Biochemist: The target is a gamma carbonic anhydrase family protein from Actinomycetota, with this sequence: MLIPFYEIAPQVSSQAFLAEGCMLIGNVKVGPNANIWFNAVLRGDRGEIAIGDFSSIQDCCVLHGPVTVGSHVIVGHAAVLHGATIEDNCVIGMNAVVLDNAVIGHGSVVAAGAVVPQGMQVPPHSMVAGVPAKTVKELPAENEEVFKKMASDYFEFARPHMGAQS

The starting minibinder is: QIHLTPEEEERLMAMLETLMDVYQELGSEPARRRFEEMLEKAKSASDPSPEMQALIREAEEVLASQ

The two are predicted to dock like this:
């Protein structure tokens, strides 16, 4: 459902997938081939939410702006992004929480259930885990291309849900 | 089969471990596919270390579970 906030309505690419039950409110921008899954809530009533190309916002995620999600990012089931920046080609684990002014550097992984504290700057190619999250290892730079490809593949997984309407 | 330097093998193991963890967290077909591809690459190495052999067995067990 697309819900205006004052005079600002969500702007969704015609090439994006929006699953039933998802709620986009106010200043939300969704790029081409992005896929927003069942019961996700993107609330852009405090600041802009931008979802880049081929990024997946999985089932039951909650985003409260300002939030920037780059291209080819997978945001796992029930993750919470509150005031955060997620750079390109990241994987955000299920039930992870990323708090205000945190930045997840490109090609990084936030482990399932982790809580990334306010203002934490995660370098590129890092795995962070725990509550509060800490960097637990550096990832091979080559993994970033694999994460990008996984995100592209996830859009193909959305395609049968899109084709069912046609 | 391919010959890997010790550095190349260590990097390949780190990549495989990462994709195994991501697959177990996501449980999706795209994540499984990338994990399987990396596992096949690891299995193509000639003369793998004992550590690499153990990782390959662990990865195969993860894929065999439902």
């Amino acid at each position: 459902m697309l819900i205006p906030f004052y005079e600002i309505a969500p702007q969704v690419s015609s090439q994006a997938f929006l699953a039933e039950g998802c709620m986009l409110i106010g200043n939300v921008k969704v790029g081409p081939n992005a896929n927003i899954w069942f019961n996700a809530v993107l609330r852009g009533d405090r600041g802009e939410i931008a979802i880049g190309d081929f990024s997946s916002i999985q089932d039951c995620c909650v985003l409260h702006g300002p939030v920037t999600v780059g291209s080819h990012v997978i945001v796992g089931h029930a993750a919470v992004l509150h005031g955060a920046t997620i750079e390109d080609n990241c994987v955000i684990g299920m039930n992870a929480v990323v708090l205000d002014n945190a930045v997840i550097g490109h090609g990084s992984v936030v482990a399932a259930g982790a809580v990334v504290p306010q203002g934490m700057q995660v370098p590129p190619h890092s795995m962070v885990a725990g509550v509060p999250a800490k960097t637990v290892k550096e990832l091979p730079a080559e993994n970033e291309e694999v994460f990008k490809k996984m995100a592209s593949d996830y859009f193909e997984f959305a395609r049968p849900h899109m084709g069912a309407q046609s | 089969q391919i010959h890997l330097t010790p550095e190349e093998e260590e990097r390949l193991m780190a990549m495989l471990e990462t994709l195994m963890d991501v697959y177990q967290e996501l449980g999706s077909e795209p994540a499984r596919r990338r994990f399987e591809e990396m596992l096949e690459k690891a299995k193509s190495a000639s003369d793998p270390s004992p550590e690499m052999q153990a990782l390959i067995r662990e990865a195969e067990e993860v894929l065999a579970s439902q």

Structural biologist: Every structure and outcome here is a computer prediction, with no lab measurement behind it.

Biochemist: Does the binder edit R11P reduce predicted binding to the target?

Structural biologist: Yes, it reduces it. Neither design has a reliable placement on the target, so contacts can't say why, though proline may disturb the binder's first helix. The template, meaning the best design so far, remains the starting sequence.

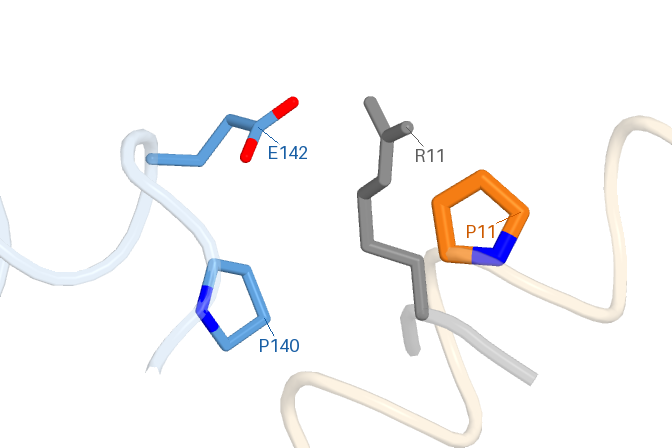
R11P, with the old side chain gray, the new one orange, and target P140 and E142 blue. Throughout, dashed lines are the polar contacts of just the one model drawn; the discussion ignores those that don't recur across predictions.

Biochemist: Would M38W tighten or loosen the modelled grip?

Structural biologist: Neither, likely. Tryptophan adds bulk to the second helix, but the binder's placement stays uncertain. The template keeps methionine.

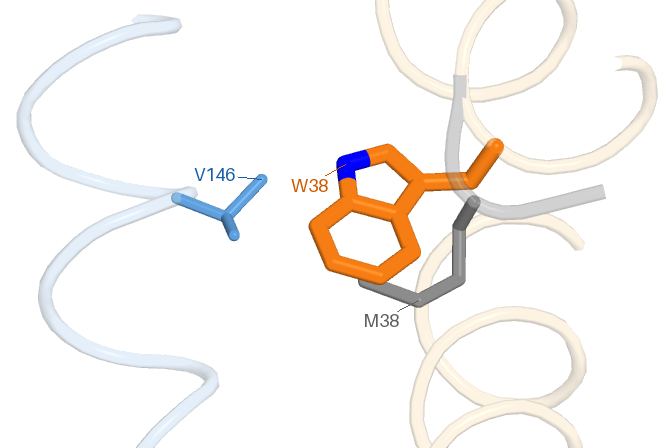
M38W, shown with target V146.

Biochemist: What is the expected affinity change for the T18I mutant?

Structural biologist: A decrease. This first-helix position loses a hydroxyl and grows larger, but there is no trustworthy pose to explain the cost. Threonine stays.

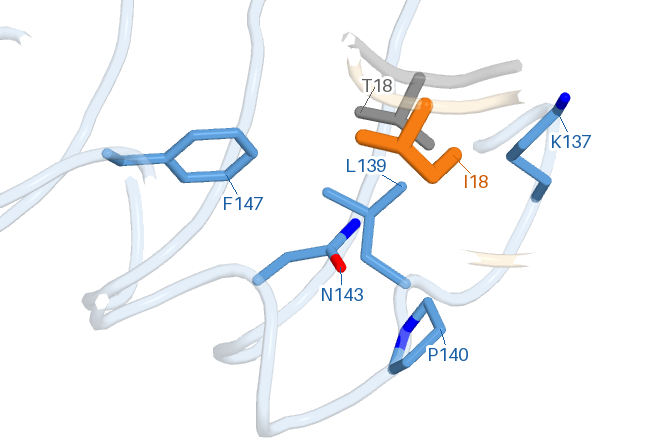
T18I, shown with target K137, L139, P140, N143 and F147.

Biochemist: True or false: compared with the template, E29P changes predicted binding very little.

Structural biologist: False; it improves. The binder now takes a definite pose, with its P29 against target F157. Proline suits the start of a helix, here the second, so it may steady that turn while offering a nonpolar ring to the phenylalanine. This mutant becomes the template.

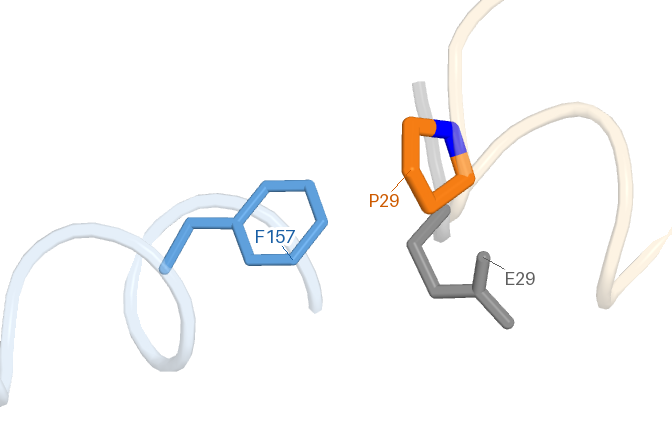
E29P, shown with target F157.

Biochemist: Does T18Y reduce computed binding?

Structural biologist: Yes, sharply. Binder T18 nestles against target L139, N143 and F147, whereas the mutant can't be placed reliably. The aromatic ring is probably too large for that space, and the edit is dropped.

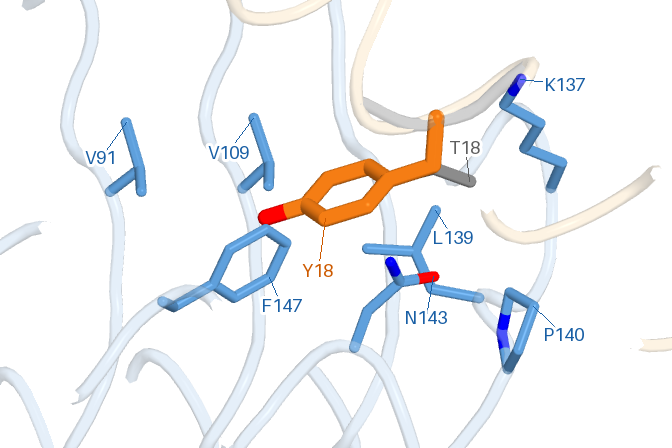
The T18Y mutant laid onto the template's pose, with target residues including L139, N143 and F147.

Biochemist: Would R11K tighten or loosen the predicted grip?

Structural biologist: Tighten it. Arginine and lysine both lie against target E142 and form a salt bridge with it, so the contacts don't explain lysine's advantage. R11K joins the template.

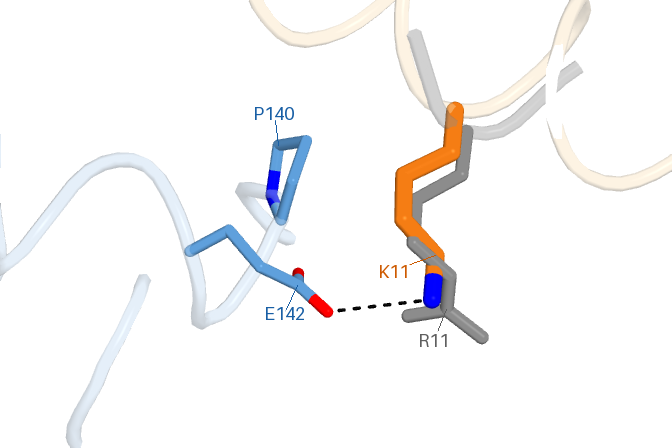
R11K, shown with target P140 and E142.

Biochemist: What affinity change is expected for P29M?

Structural biologist: A large decrease. Proline rests on target F157, but methionine finds no lasting partner. Farther away, binder M15 loses its packing and backbone hydrogen bond with target N143, and binder L19 leaves target F147. That suggests proline's rigidity helps position both helices. It stays.

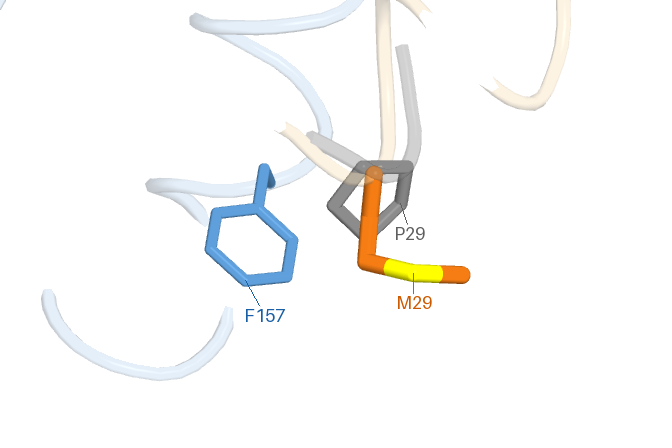
P29M, shown with target F157.

Biochemist: True or false: T18S makes little difference to modelled binding.

Structural biologist: False; it deteriorates. Serine hydrogen-bonds to target N143 but gives up threonine's packing against L139, N143 and F147. Binder M15 also loses its backbone bond to that asparagine. Threonine's methyl group seems worth more than the new polar contact, so the template stands.

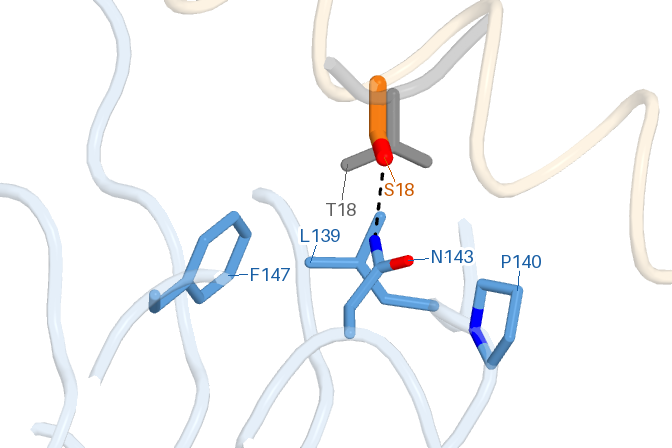
T18S, shown with target L139, P140, N143 and F147.

Biochemist: On the current template, does T18I reduce predicted binding?

Structural biologist: Yes, greatly. Threonine's fit against target L139, N143 and F147 gives way to an uncertain pose. Isoleucine branches like threonine but reaches one carbon farther, which may overfill the site. It isn't kept.

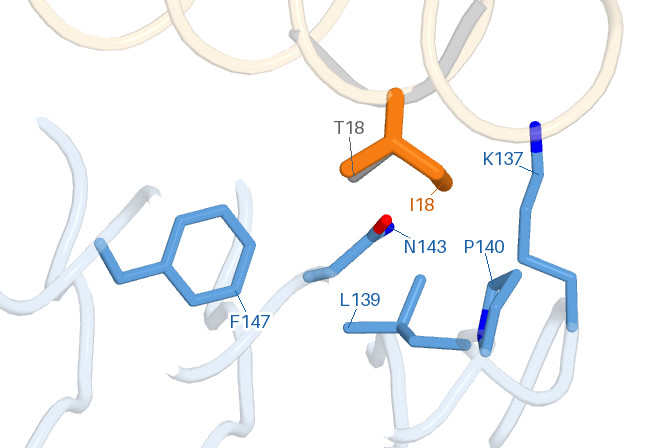
T18I, shown with target K137, L139, P140, N143 and F147.

Biochemist: Would L19M tighten or loosen the computed hold on the target?

Structural biologist: Tighten it. Either side chain reaches from the first helix to target V146 and F147. The gains appear elsewhere: binder E17 forms a salt bridge with target K137, while binder D21 and L26 meet target M127 and M150, respectively. Flexible, unbranched methionine may let the helix settle more closely. L19M is carried forward.

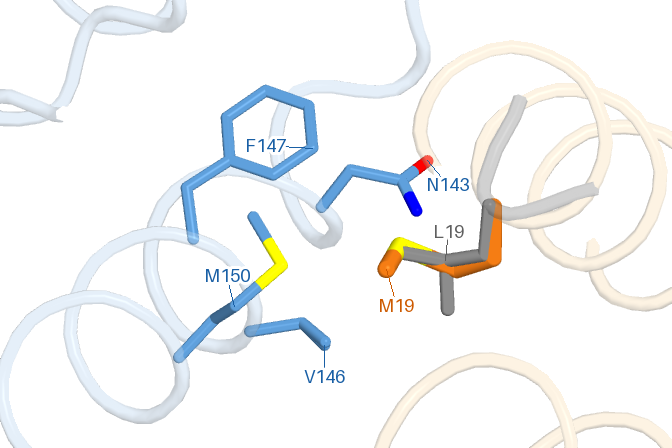
L19M, shown with target N143, V146, F147 and M150.

Biochemist: What is the expected affinity change for E25M?

Structural biologist: An increase. Near the end of the first helix, glutamate touches target A111 and hydrogen-bonds to the backbone of A112. Methionine gives up that bond but lies across target V109, A111, A112 and M127, keeping the backbone-to-backbone bond with target M94. This nonpolar patch probably prefers a greasy side chain to a charge. The template takes E25M.

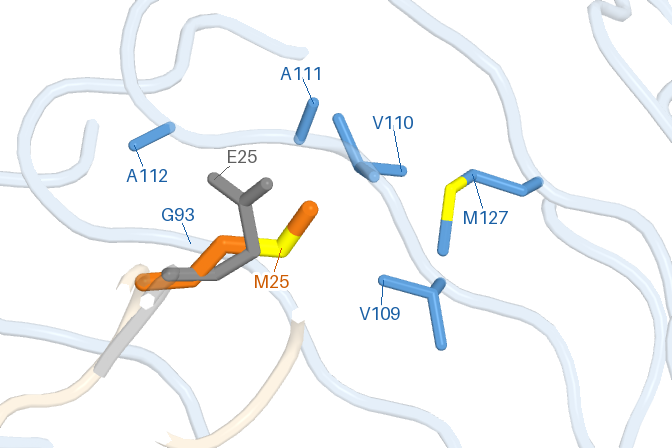
E25M, with target residues including V109, A111, A112 and M127.

Biochemist: True or false: A31P leaves predicted binding nearly unchanged.

Structural biologist: False; it deteriorates badly. Alanine, in the second helix, only grazes target M150, while proline meets target D153, Y154 and F157. Other contacts appear too, but binder A14 and M15 leave target P140, and binder E17 parts from target K137. A third consecutive proline may distort the helix and shift the binder, outweighing the added contacts. Alanine stays.

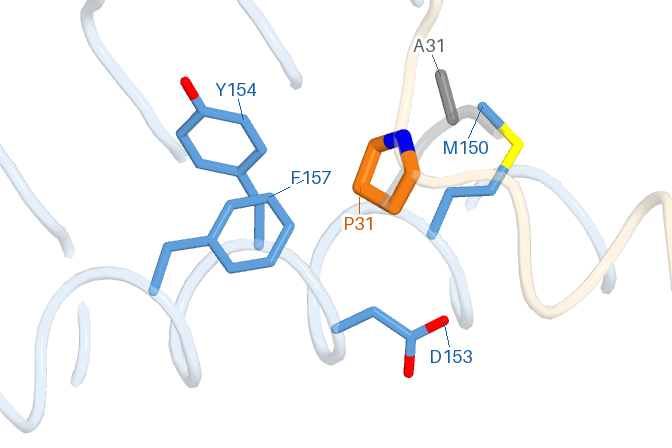
A31P, shown with target M150, D153, Y154 and F157.

Biochemist: Does T18V reduce modelled binding?

Structural biologist: No, it holds about level. Valine has nearly threonine's shape and touches the same target residues, L139, N143 and F147, so shape appears to matter more than the hydroxyl. Binder A14 and E17 lose their contacts with target P140 and K137 without evident cost. With no clear gain, the template keeps threonine.

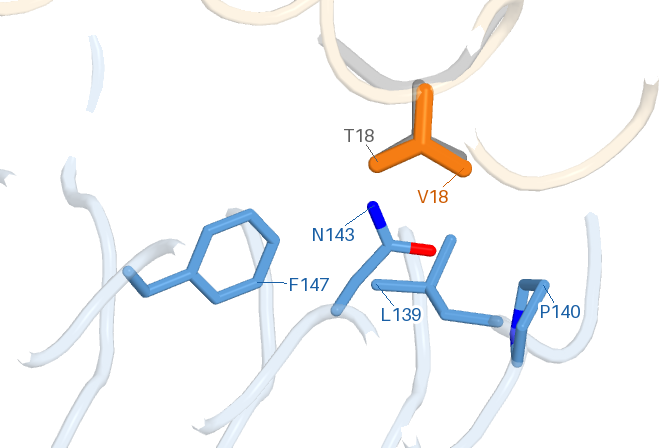
T18V, shown with target L139, P140, N143 and F147.

Biochemist: Would M25R tighten or loosen the predicted grip?

Structural biologist: Loosen it considerably. Arginine still touches target A111 and M127 but loses the packing with V109 and A112, and its backbone bond moves from target M94 to A112. Despite new contacts elsewhere, binder A14, M15 and E17 lose links to target P140, N143 and K137, respectively. As with glutamate, charge seems ill suited to this patch. Methionine remains.

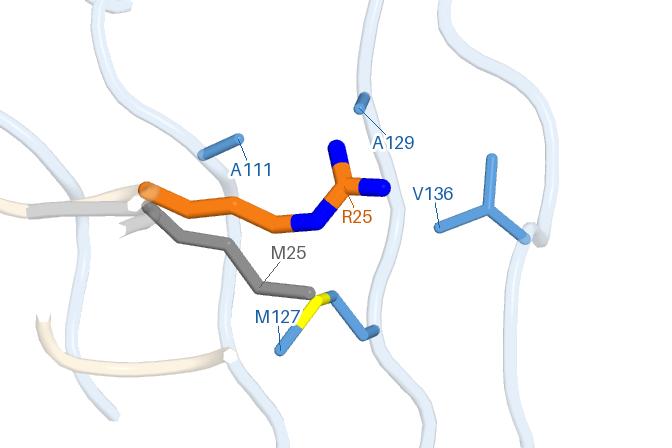
M25R, with the old binder laid onto the new pose and target A111, M127, A129 and V136 drawn.

Biochemist: What affinity change is expected for M25Y?

Structural biologist: None to speak of. Tyrosine covers target V109, A111, A112 and M127 as methionine does, and preserves the backbone bond to target M94. The patch apparently accepts large uncharged side chains of quite different shapes. The template is unchanged.

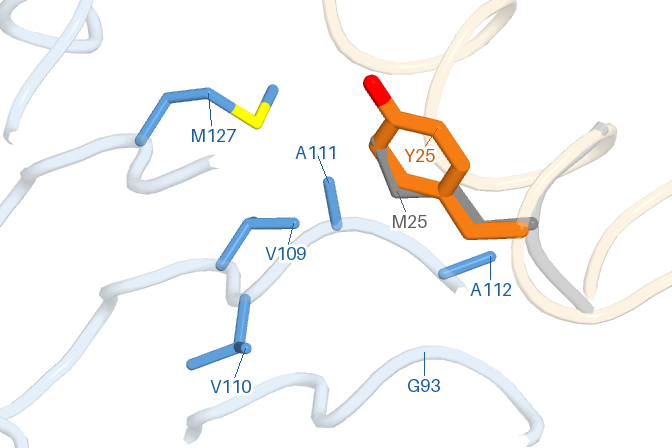
M25Y, with target residues including V109, A111, A112 and M127.

Biochemist: True or false: M15L changes computed binding very little.

Structural biologist: False; it falls steeply. Both first-helix residues touch target P140, E142 and N143, but the mutant lacks the hydrogen bond from its backbone to N143. Leucine's branch may nudge the helix out of bonding position, though that may not explain so large a drop. Methionine is retained.

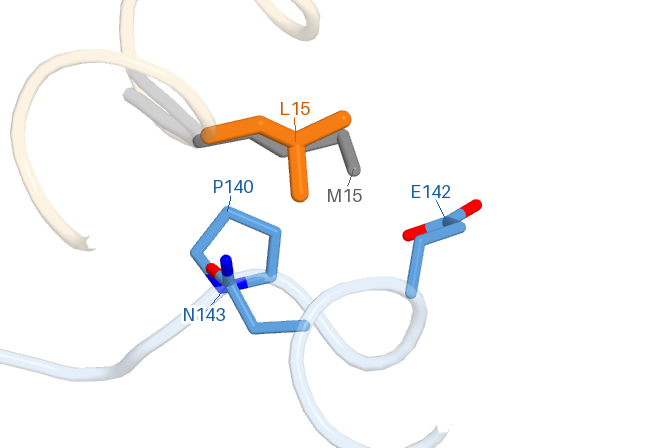
M15L, shown with target P140, E142 and N143.

Biochemist: Does R34Q reduce predicted binding?

Structural biologist: Yes, it does. From the second helix, arginine lies along target V146, K149 and M150 and forms a salt bridge with D153. The shorter, neutral glutamine loses K149 and offers D153 only a hydrogen bond. The bridge from binder E17 to target K137 also goes. Arginine's reach and charge probably both help, and it stays.

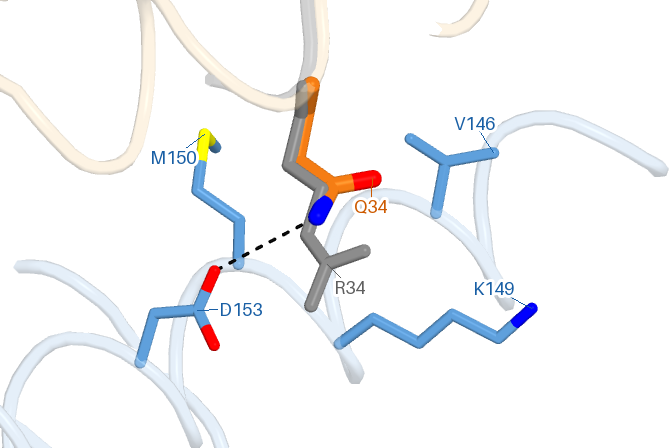
R34Q, shown with target V146, K149, M150 and D153.

Biochemist: Which design comes out best overall?

Structural biologist: The one carrying R11K/L19M/E25M/E29P. Its predicted binding is far better than the starting design's, and its interface is modelled with confidence. Its sequence is: QIHLTPEEEEKLMAMLETMMDVYQMLGSPPARRRFEEMLEKAKSASDPSPEMQALIREAEEVLASQ

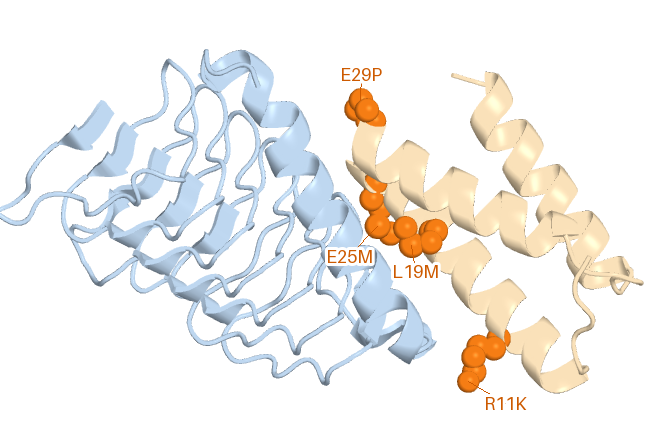
The final complex, with the target pale blue, the binder pale orange, and side chains that differ from the start as orange spheres.

Biochemist: So what does this target want from a binder?

Structural biologist: The predictions favor a first helix with a largely nonpolar face. Binder M15 sits against target P140 and N143, and binder M19 against target V146 and F147; methionine beats leucine at both. Position 18 needs a small branched side chain, threonine or valine. Position 25 does best with a large uncharged one, methionine or tyrosine, over target V109, A111, A112 and M127. Binder V22 and L26 extend that face to target V91 and M150, though no mutant tests them.

Around this core, the predictions favor proline at binder position 29 beside target F157, and positive charges facing the target's acids: lysine at 11 for E142, and arginine at 34 for D153, which the untested binder R33 also pairs with. They argue against serine or anything as bulky as isoleucine at 18, charge at 25, losing the proline at 29 or the arginine at 34, and adding proline at 11 or 31.